Designing a helical minibinder against a phosphopantetheine-binding protein

The target is a small phosphopantetheine-binding protein from Paenibacillaceae. Its binding site is mostly helical, with exposed hydrophobic side chains bordered by acidic ones.

Target sequence: MTIHDKISEIVAMVFRIDPENVKKMSGDELLSTIGMDSINCMEIVVNIEEEFSVTFNDEELLLDNLNTLNKLAQIVEQKTSEHTMS

Starting binder, 90 residues: MDEFERRFERADEALENGDFSVFEEVILFLAEKLSKFAKYSRERALLMFLYEILRAFAKRSDRYSPKRKRRLYRRLLLFLKRIYELIFLQ

Predicted complex (target, then binder):
């Protein structure tokens, strides 16, 4: 399962919608269109941090940095790429 | 500095004891006090995001179990501590 797929499932769980509906979204579509606000954004962050064993920096904890699937995936990819296969 | 340190300690204790209303009062006080020292747009943006989270949570607090609330609040406290470090410790 890809990083993007796992993030889509987390988003779907937080919003209580079918994961397939999230996977249909363009990765650049604003998550506000499915009801993202500040608290479900933070819930998404907490779940991502636990799923991937990463910690978001204070620089990354702004709604404008977290408001699309692609932005979330890019942060996770950057943090986990240093962790994969030496 | 003593007032921030004392308030951070009180917030930590409130979470350990499950005193969520005490935690909410202390964290709002800390955020408001920190905003007076936030000289840069990034610092202000981070505090605004924190305020938005707390306001949204107040509207929906009855939807959260104590376990979920403590978990989220512990993360918010870490967030606020990092803003404090950004403002004063660079």
């Amino acid at each position: 399962m890809t990083i993007h797929d796992k993030i889509s499932e987390i988003v779907a769980m937080v919003f209580r919608i079918d994961p397939e509906n999230v996977k249909k979204m363009s990765g650049d579509e604003l998550l506000s269109t499915i009801g993202m606000d500040s608290i479900n954004c933070m819930e998404i962050v907490v779940n991502i941090e636990e799923e991937f064993s990463v910690t978001f920096n204070d620089e990354e904890l702004l709604l404008d940095n977290l408001n699309t699937l692609n932005k979330l995936a890019q942060i996770v990819e950057q943090k986990t790429s240093e962790h994969t296969m030496s | 500095m003593d007032e921030f340190e004392r308030r951070f300690e009180r917030a930590d204790e409130a979470l350990e004891n499950g005193d969520f209303s005490v935690f909410e009062e202390v964290i709002l006080f800390l955020a408001e006090k920190l905003s007076k020292f936030a000289k840069y747009s990034r610092e202000r943006a981070l505090l605004m995001f924190l305020y938005e989270i707390l306001r949204a949570f107040a509207k929906r607090s009855d939807r959260y179990s104590p376990k979920r609330k403590r978990r989220l609040y512990r993360r918010l406290l870490l967030f606020l501590k990092r803003i404090y470090e950004l403002i004063f410790l660079q």

The binder's third and fourth helices, with the loop between them, lie across target I39, M42, V46 and L61, near the target's acidic D37, E43, E49, E50, D58 and E59. Structures and outcomes alike are computed, not measured, with each change judged by how a prediction model scores the interface. Every substitution is in the binder, and each candidate is built from and compared with the running best, initially the starting design.

1. The first candidate combines L46→F and R68→K. In helix 3, L46 rests against target D58 and L62; in helix 4, R68 forms a salt bridge with target E43 while lying near the like-charged target R16. Predicted affinity decreases sharply. The model finds no reliable binding arrangement, so either the bulkier ring or the shorter basic side chain could be responsible.

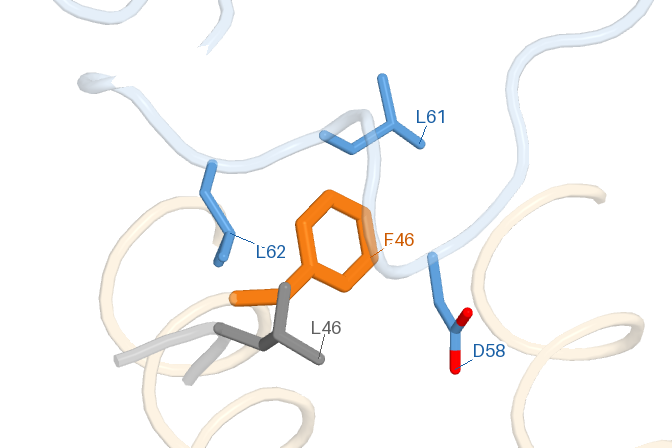
L46→F beside target D58, L61 and L62, with the old side chain gray, the new one orange and target residues blue. The close-ups each come from a single predicted structure, whose polar contacts are dashed; the discussion ignores those that don't recur across predictions.

2. Next come R42→N, I53→L and R71→L. R42 grazes target E59, I53 sits against target S38, I39 and M42, and R71 lies along target V46 and pairs with target E50. The candidate is inferior by the score, and its placement is uncertain. Removing two positive charges opposite an acidic surface may matter, as may the altered branching at 53.

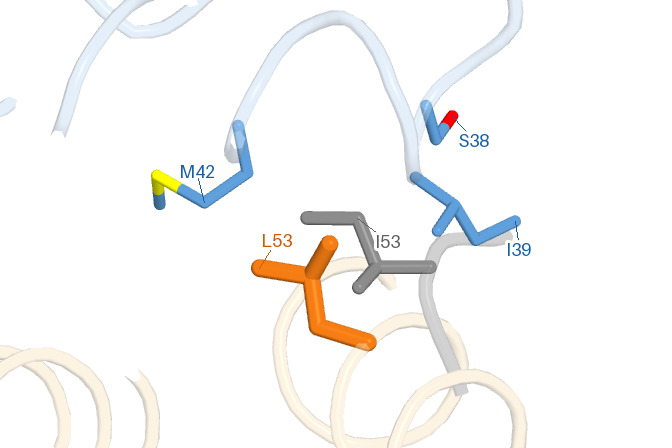
I53→L with target S38, I39 and M42.

3. R42→L is paired with Y64→R. Besides R42's light contact with target E59, this affects the loop tyrosine, which leans on target I39 and E43 and hydrogen-bonds to the latter. The pair is predicted to be deleterious. With no dependable model of the complex, the two effects cannot be separated.

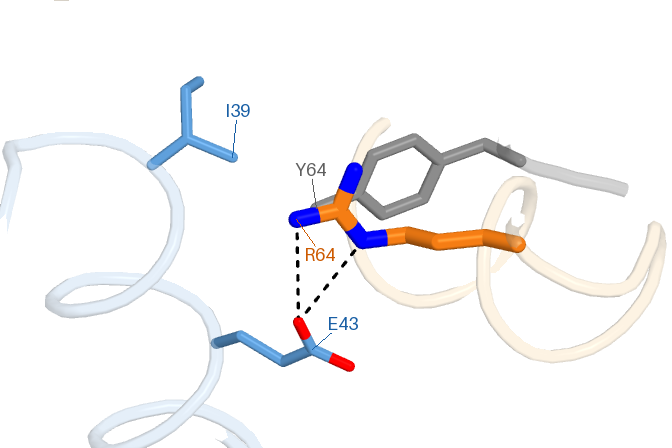
Y64→R with target I39 and E43.

4. Y64→K and R71→Y replace the ring over target I39 and E43 and the arginine that meets target V46 and E50. A large predicted loss follows, and the binder has no well-defined position. Lysine lacks a flat packing face and tyrosine cannot form a salt bridge, so both are plausible causes.

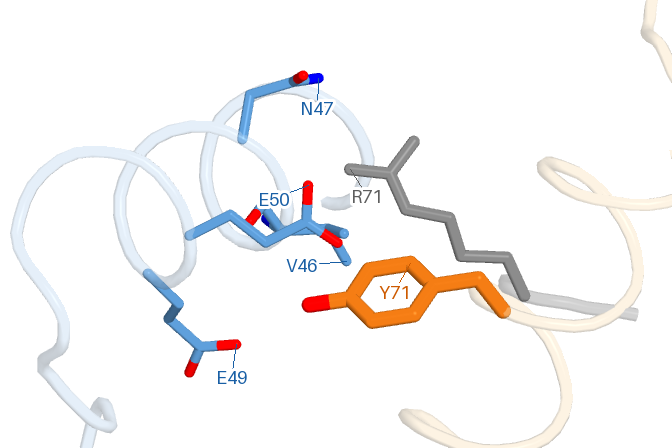
R71→Y near target V46, N47, E49 and E50, with the variant superimposed on the earlier design's pose.

5. Y64→R is now made alone, changing the residue that contacts target I39 and E43. By the model, this candidate is less likely to bind, and it cannot be placed with confidence. Arginine could in principle pair with target E43, but that apparently does not replace the ring's packing; the nearby target R16 might also repel it.

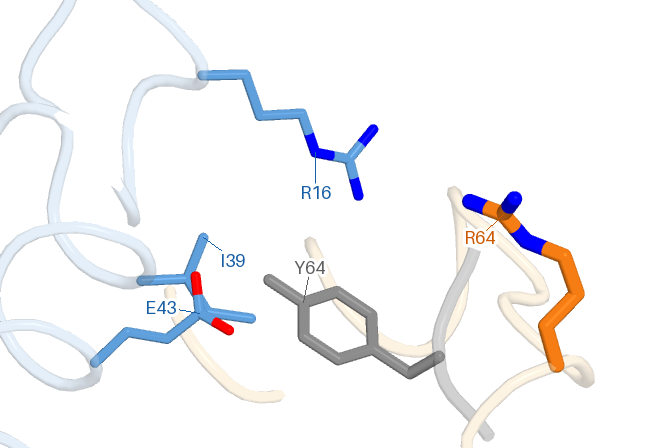
Y64→R near target R16, I39 and E43, with the variant superimposed on the earlier design's pose.

6. Helix 3 receives E52→Y, I53→N and A56→R. E52 hydrogen-bonds to target S38, I53 covers target S38, I39 and M42, and A56 touches target I39. The combination is predicted to be strongly deleterious, and no credible complex emerges. Polar groups facing hydrophobic residues are a likely liability, though no substitution is isolated.

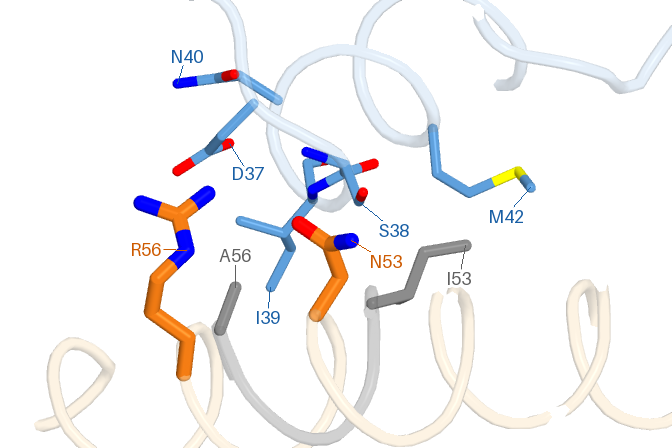
I53→N and A56→R near target D37, S38, I39, N40 and M42, with the variant superimposed on the earlier design's pose.

7. L72→K alters a helix 4 residue that nestles against target I39 and M42. The candidate is far inferior by the score, with no settled binding geometry. Burying a charge against these nonpolar side chains is probably costly, even on a largely acidic target.

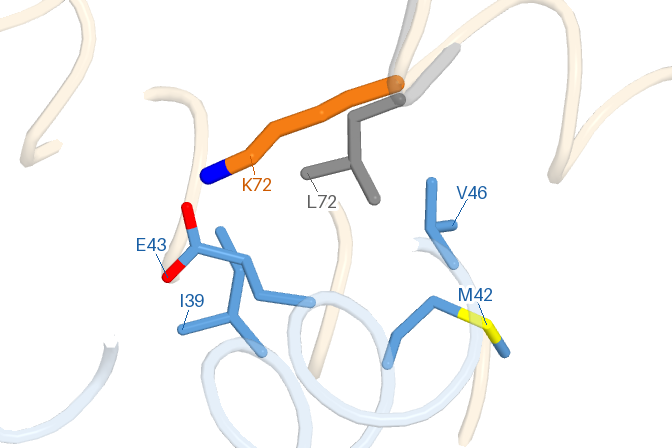
L72→K near target I39, M42, E43 and V46, with the variant superimposed on the earlier design's pose.

8. This candidate carries E52→D, L72→I and L86→N. E52 hydrogen-bonds to target S38, L72 contacts target I39 and M42, and L86 has no consistent partner. Predicted affinity increases, and all three substitutions enter the running best. D52 only brushes target S38, I72 keeps target M42, and N86 makes a new hydrogen bond to target D58. Binder F49 also reaches target M42. The added bond is an attractive explanation, but the credit cannot be divided.

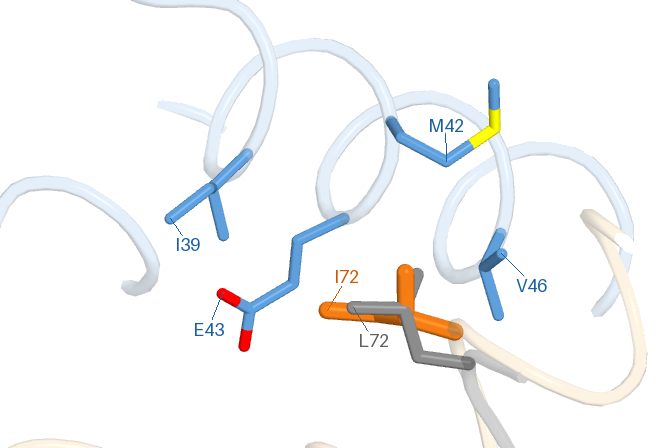
L72→I with target I39, M42, E43 and V46.

9. R68→I removes both the salt bridge to target E43 and the positive charge near target R16. The result is a predicted loss. I68 scarcely reaches target V46. Binder R71 gains a hydrogen bond to the backbone of target V46 but loses one to target N47, while binder F49 and R75 lose contact with target C41 and V46, respectively. The salt bridge seems to be worth more than relief from the repulsion.

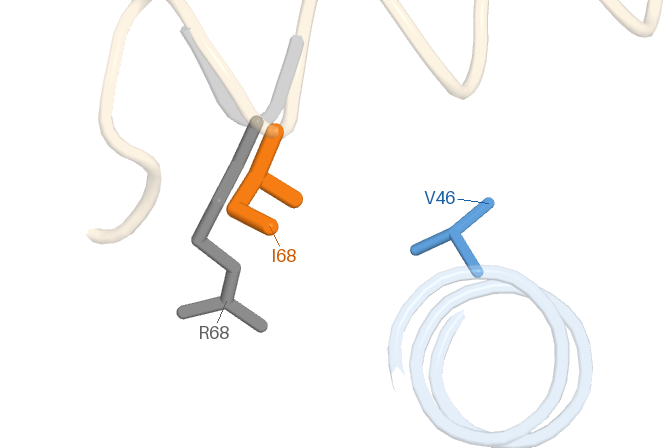
R68→I beside target V46, with the old binder superimposed on the new pose.

10. L46→A, R68→Y and R75→A are made together. L46 touches target D58 and L62, and R68 pairs with target E43. R75 lies across target V46 and E49, forms a salt bridge with the latter and hydrogen-bonds to the backbone of target F56. The candidate is much less likely to bind, by the model, which offers no trustworthy placement. Losing two salt-bridging residues and a packing side chain at once leaves several possible causes.

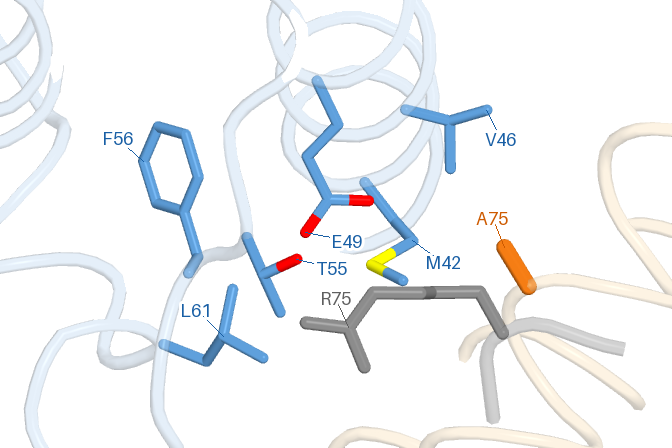
R75→A with target M42, V46, E49, T55, F56 and L61.

11. R42→Y accompanies I72→L. In the running best, R42 rests on target E59 and hydrogen-bonds to its backbone, while I72 meets target M42. Predicted affinity falls steeply, and the docking is unresolved. Leucine served at 72 in the starting design, which casts suspicion on the tyrosine, although the reversion may also contribute.

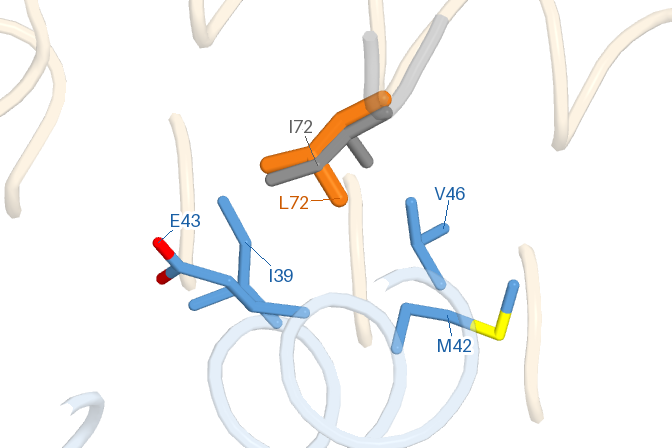
I72→L with target M42 and its neighbors I39, E43 and V46.

12. R75→V changes only the arginine that spans target V46, E49 and the F56 backbone. This one substitution gives a large predicted loss and no convincing complex. Valine is short, uncharged and has no side-chain hydrogen-bond donor, which suggests that arginine's reach and polar tip help to anchor helix 4.

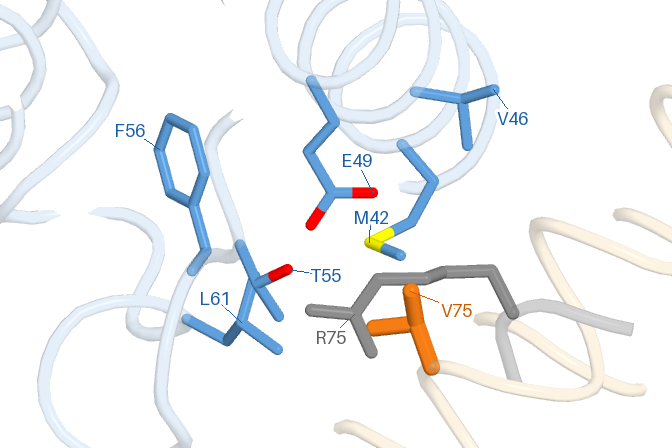
R75→V with target M42, V46, E49, T55, F56 and L61.

13. D52→V and R75→S replace a marginal contact with target S38 and the network around target V46, E49 and F56. By the score the candidate is greatly inferior, and its orientation is undetermined. Serine is polar but presumably too short to stand in for arginine. Every candidate lacking R75 has fared similarly, so little can be inferred about V52.

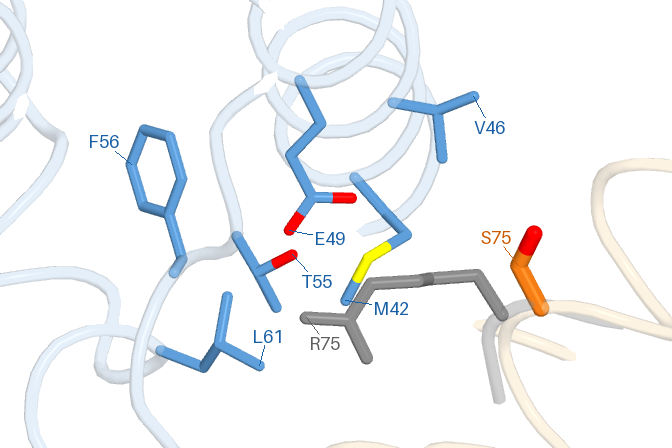
R75→S near target M42, V46, E49, T55, F56 and L61, with the variant superimposed on the earlier design's pose.

14. R42→L returns, this time with F79→Y. R42 contacts target E59 and its backbone, and F79, in helix 4, lies on target M42 and L61. Together they are predicted to be deleterious. L42 spreads over target D58, E59 and L62 without the hydrogen bond, and Y79 keeps both of phenylalanine's partners. The lost bond and charge, or a hydroxyl in nonpolar surroundings, may outweigh the extra packing.

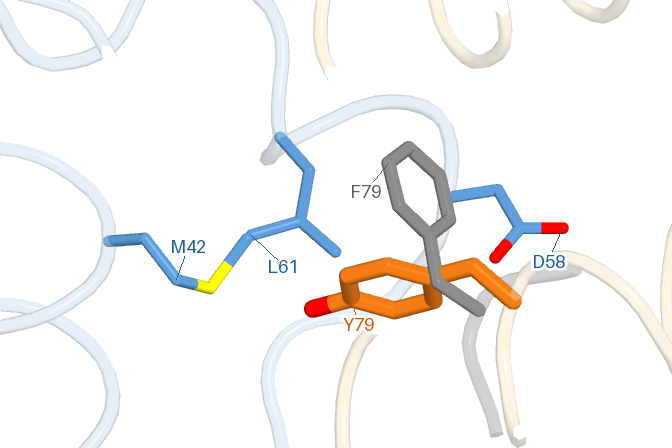
F79→Y with target M42, D58 and L61.

15. A56→L is combined with R71→K. A56 touches target I39, while R71 hydrogen-bonds to target N47 and pairs with target E50. The candidate is superior by the score and becomes the running best. L56 covers target D37 as well as I39, and K71 retains both polar interactions while adding contact with target V46. Binder D52 now packs and hydrogen-bonds with target S38, and binder R75 reaches target M42, although binder F49 and L76 lose target C41 and M42, respectively. Fuller packing may explain the predicted gain, with either substitution contributing.

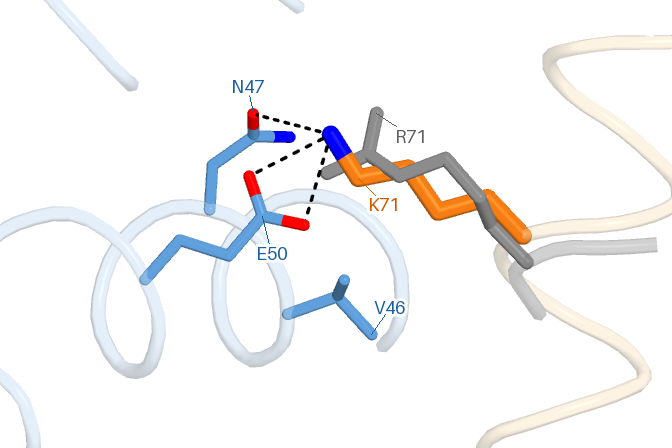
R71→K with target V46, N47 and E50.

16. L56→V shortens the side chain lying over target D37 and I39. Predicted affinity decreases greatly. V56 touches only target I39, and binder F49, I72 and R75 all lose contact with target M42. Since the even smaller alanine was tolerated earlier, size alone is an unlikely explanation; valine's branching close to the backbone may suit the helix poorly or shift how it sits.

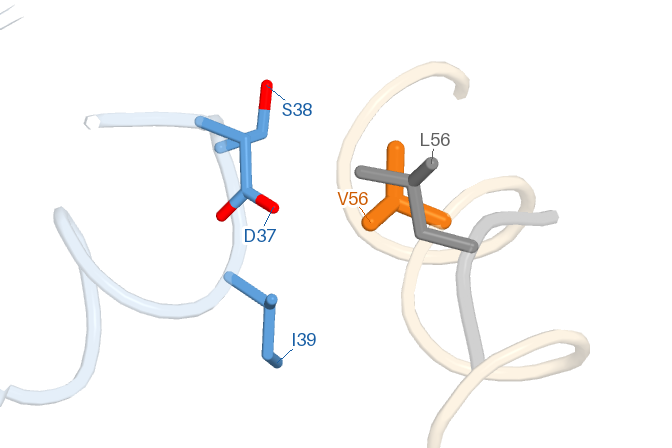
L56→V with target D37, S38 and I39.

17. L56→E puts a carboxylate at the same position, opposite target D37 and I39. The model rates this candidate less likely to bind. E56 still touches target I39 but brings its negative charge close to target D37, a probable source of repulsion. Binder D52 loses its hold on target S38 and binder K71 its bond to target N47, and the contacts regained by binder F49 and L76 evidently do not compensate.

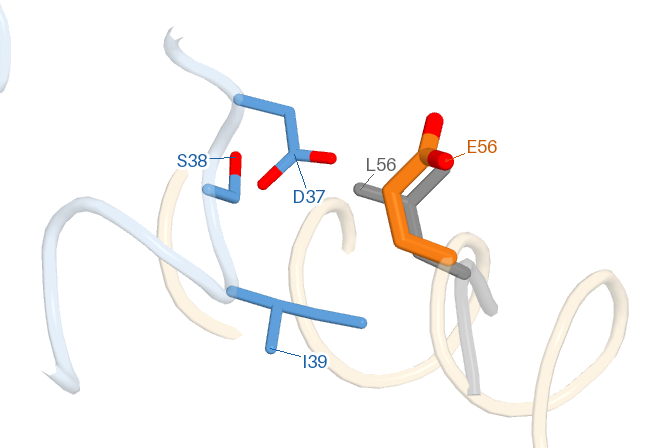
L56→E with target D37, S38 and I39.

18. F79→T exchanges the ring, which in the running best contacts target L61, for a small, branched side chain. The substitution is predicted to be beneficial and is kept. T79 still meets target L61. Binder R42 gains a salt bridge with target E59 and binder F49 recovers target C41, while binder K71 loses its bond to target N47. Less bulk may let the helices settle differently, though the local contacts alone do not explain the result.

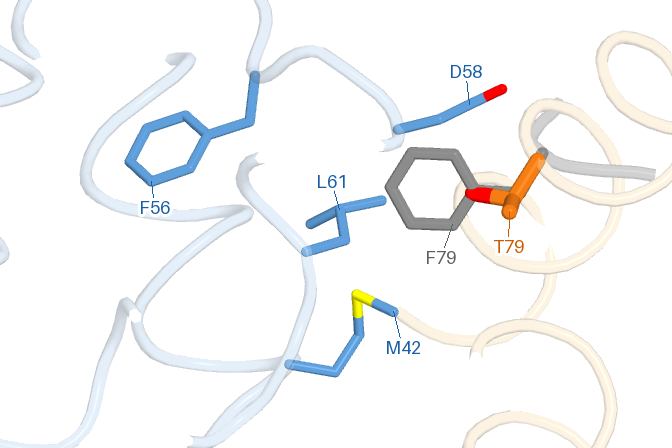
F79→T with target M42, F56, D58 and L61.

Candidate 18 is the best overall, carrying E52→D, A56→L, R71→K, L72→I, F79→T and L86→N. It is far superior to the starting design by the score, and its interface is modelled with confidence.

Final binder: MDEFERRFERADEALENGDFSVFEEVILFLAEKLSKFAKYSRERALLMFLYDILRLFAKRSDRYSPKRKRKIYRRLLLTLKRIYENIFLQ

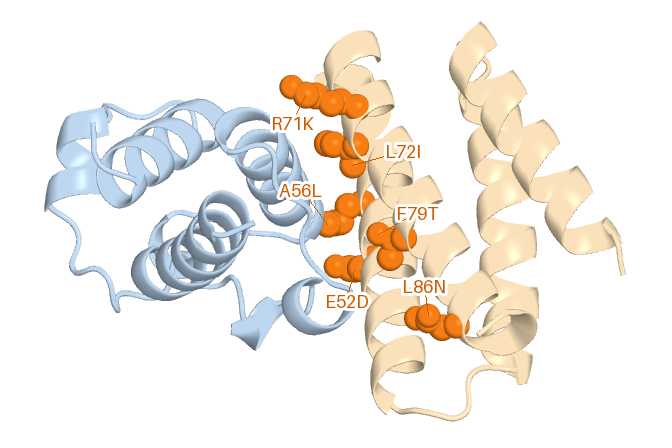
The final complex, with the target pale blue, the binder pale orange and side chains that differ from the start shown as orange spheres.

The predictions favor a nonpolar center on the binder. F49, I53, L56, F57, Y64 and I72 together cover target I39 and M42, while L46 and a compact T79 meet target L61. Single substitutions support leucine over valine or glutamate at 56, tyrosine over arginine at 64, a hydrophobic residue over lysine at 72, and threonine over phenylalanine at 79.

Around that center, the model favors long, basic side chains facing the target's acids. R75, which pairs with target E49 and bonds to the target F56 backbone, has the strongest support, followed by R68 opposite target E43. Binder R42, R60 and K71 pair with target E59, D37 and E50, and binder D52 and N86 hydrogen-bond to target S38 and D58, though none of these is tested alone. The changes to avoid, by these predictions, are a charge buried against target I39 and M42, an acid beside target D37, valine at 56, and short or uncharged replacements for the arginines at 68 and 75.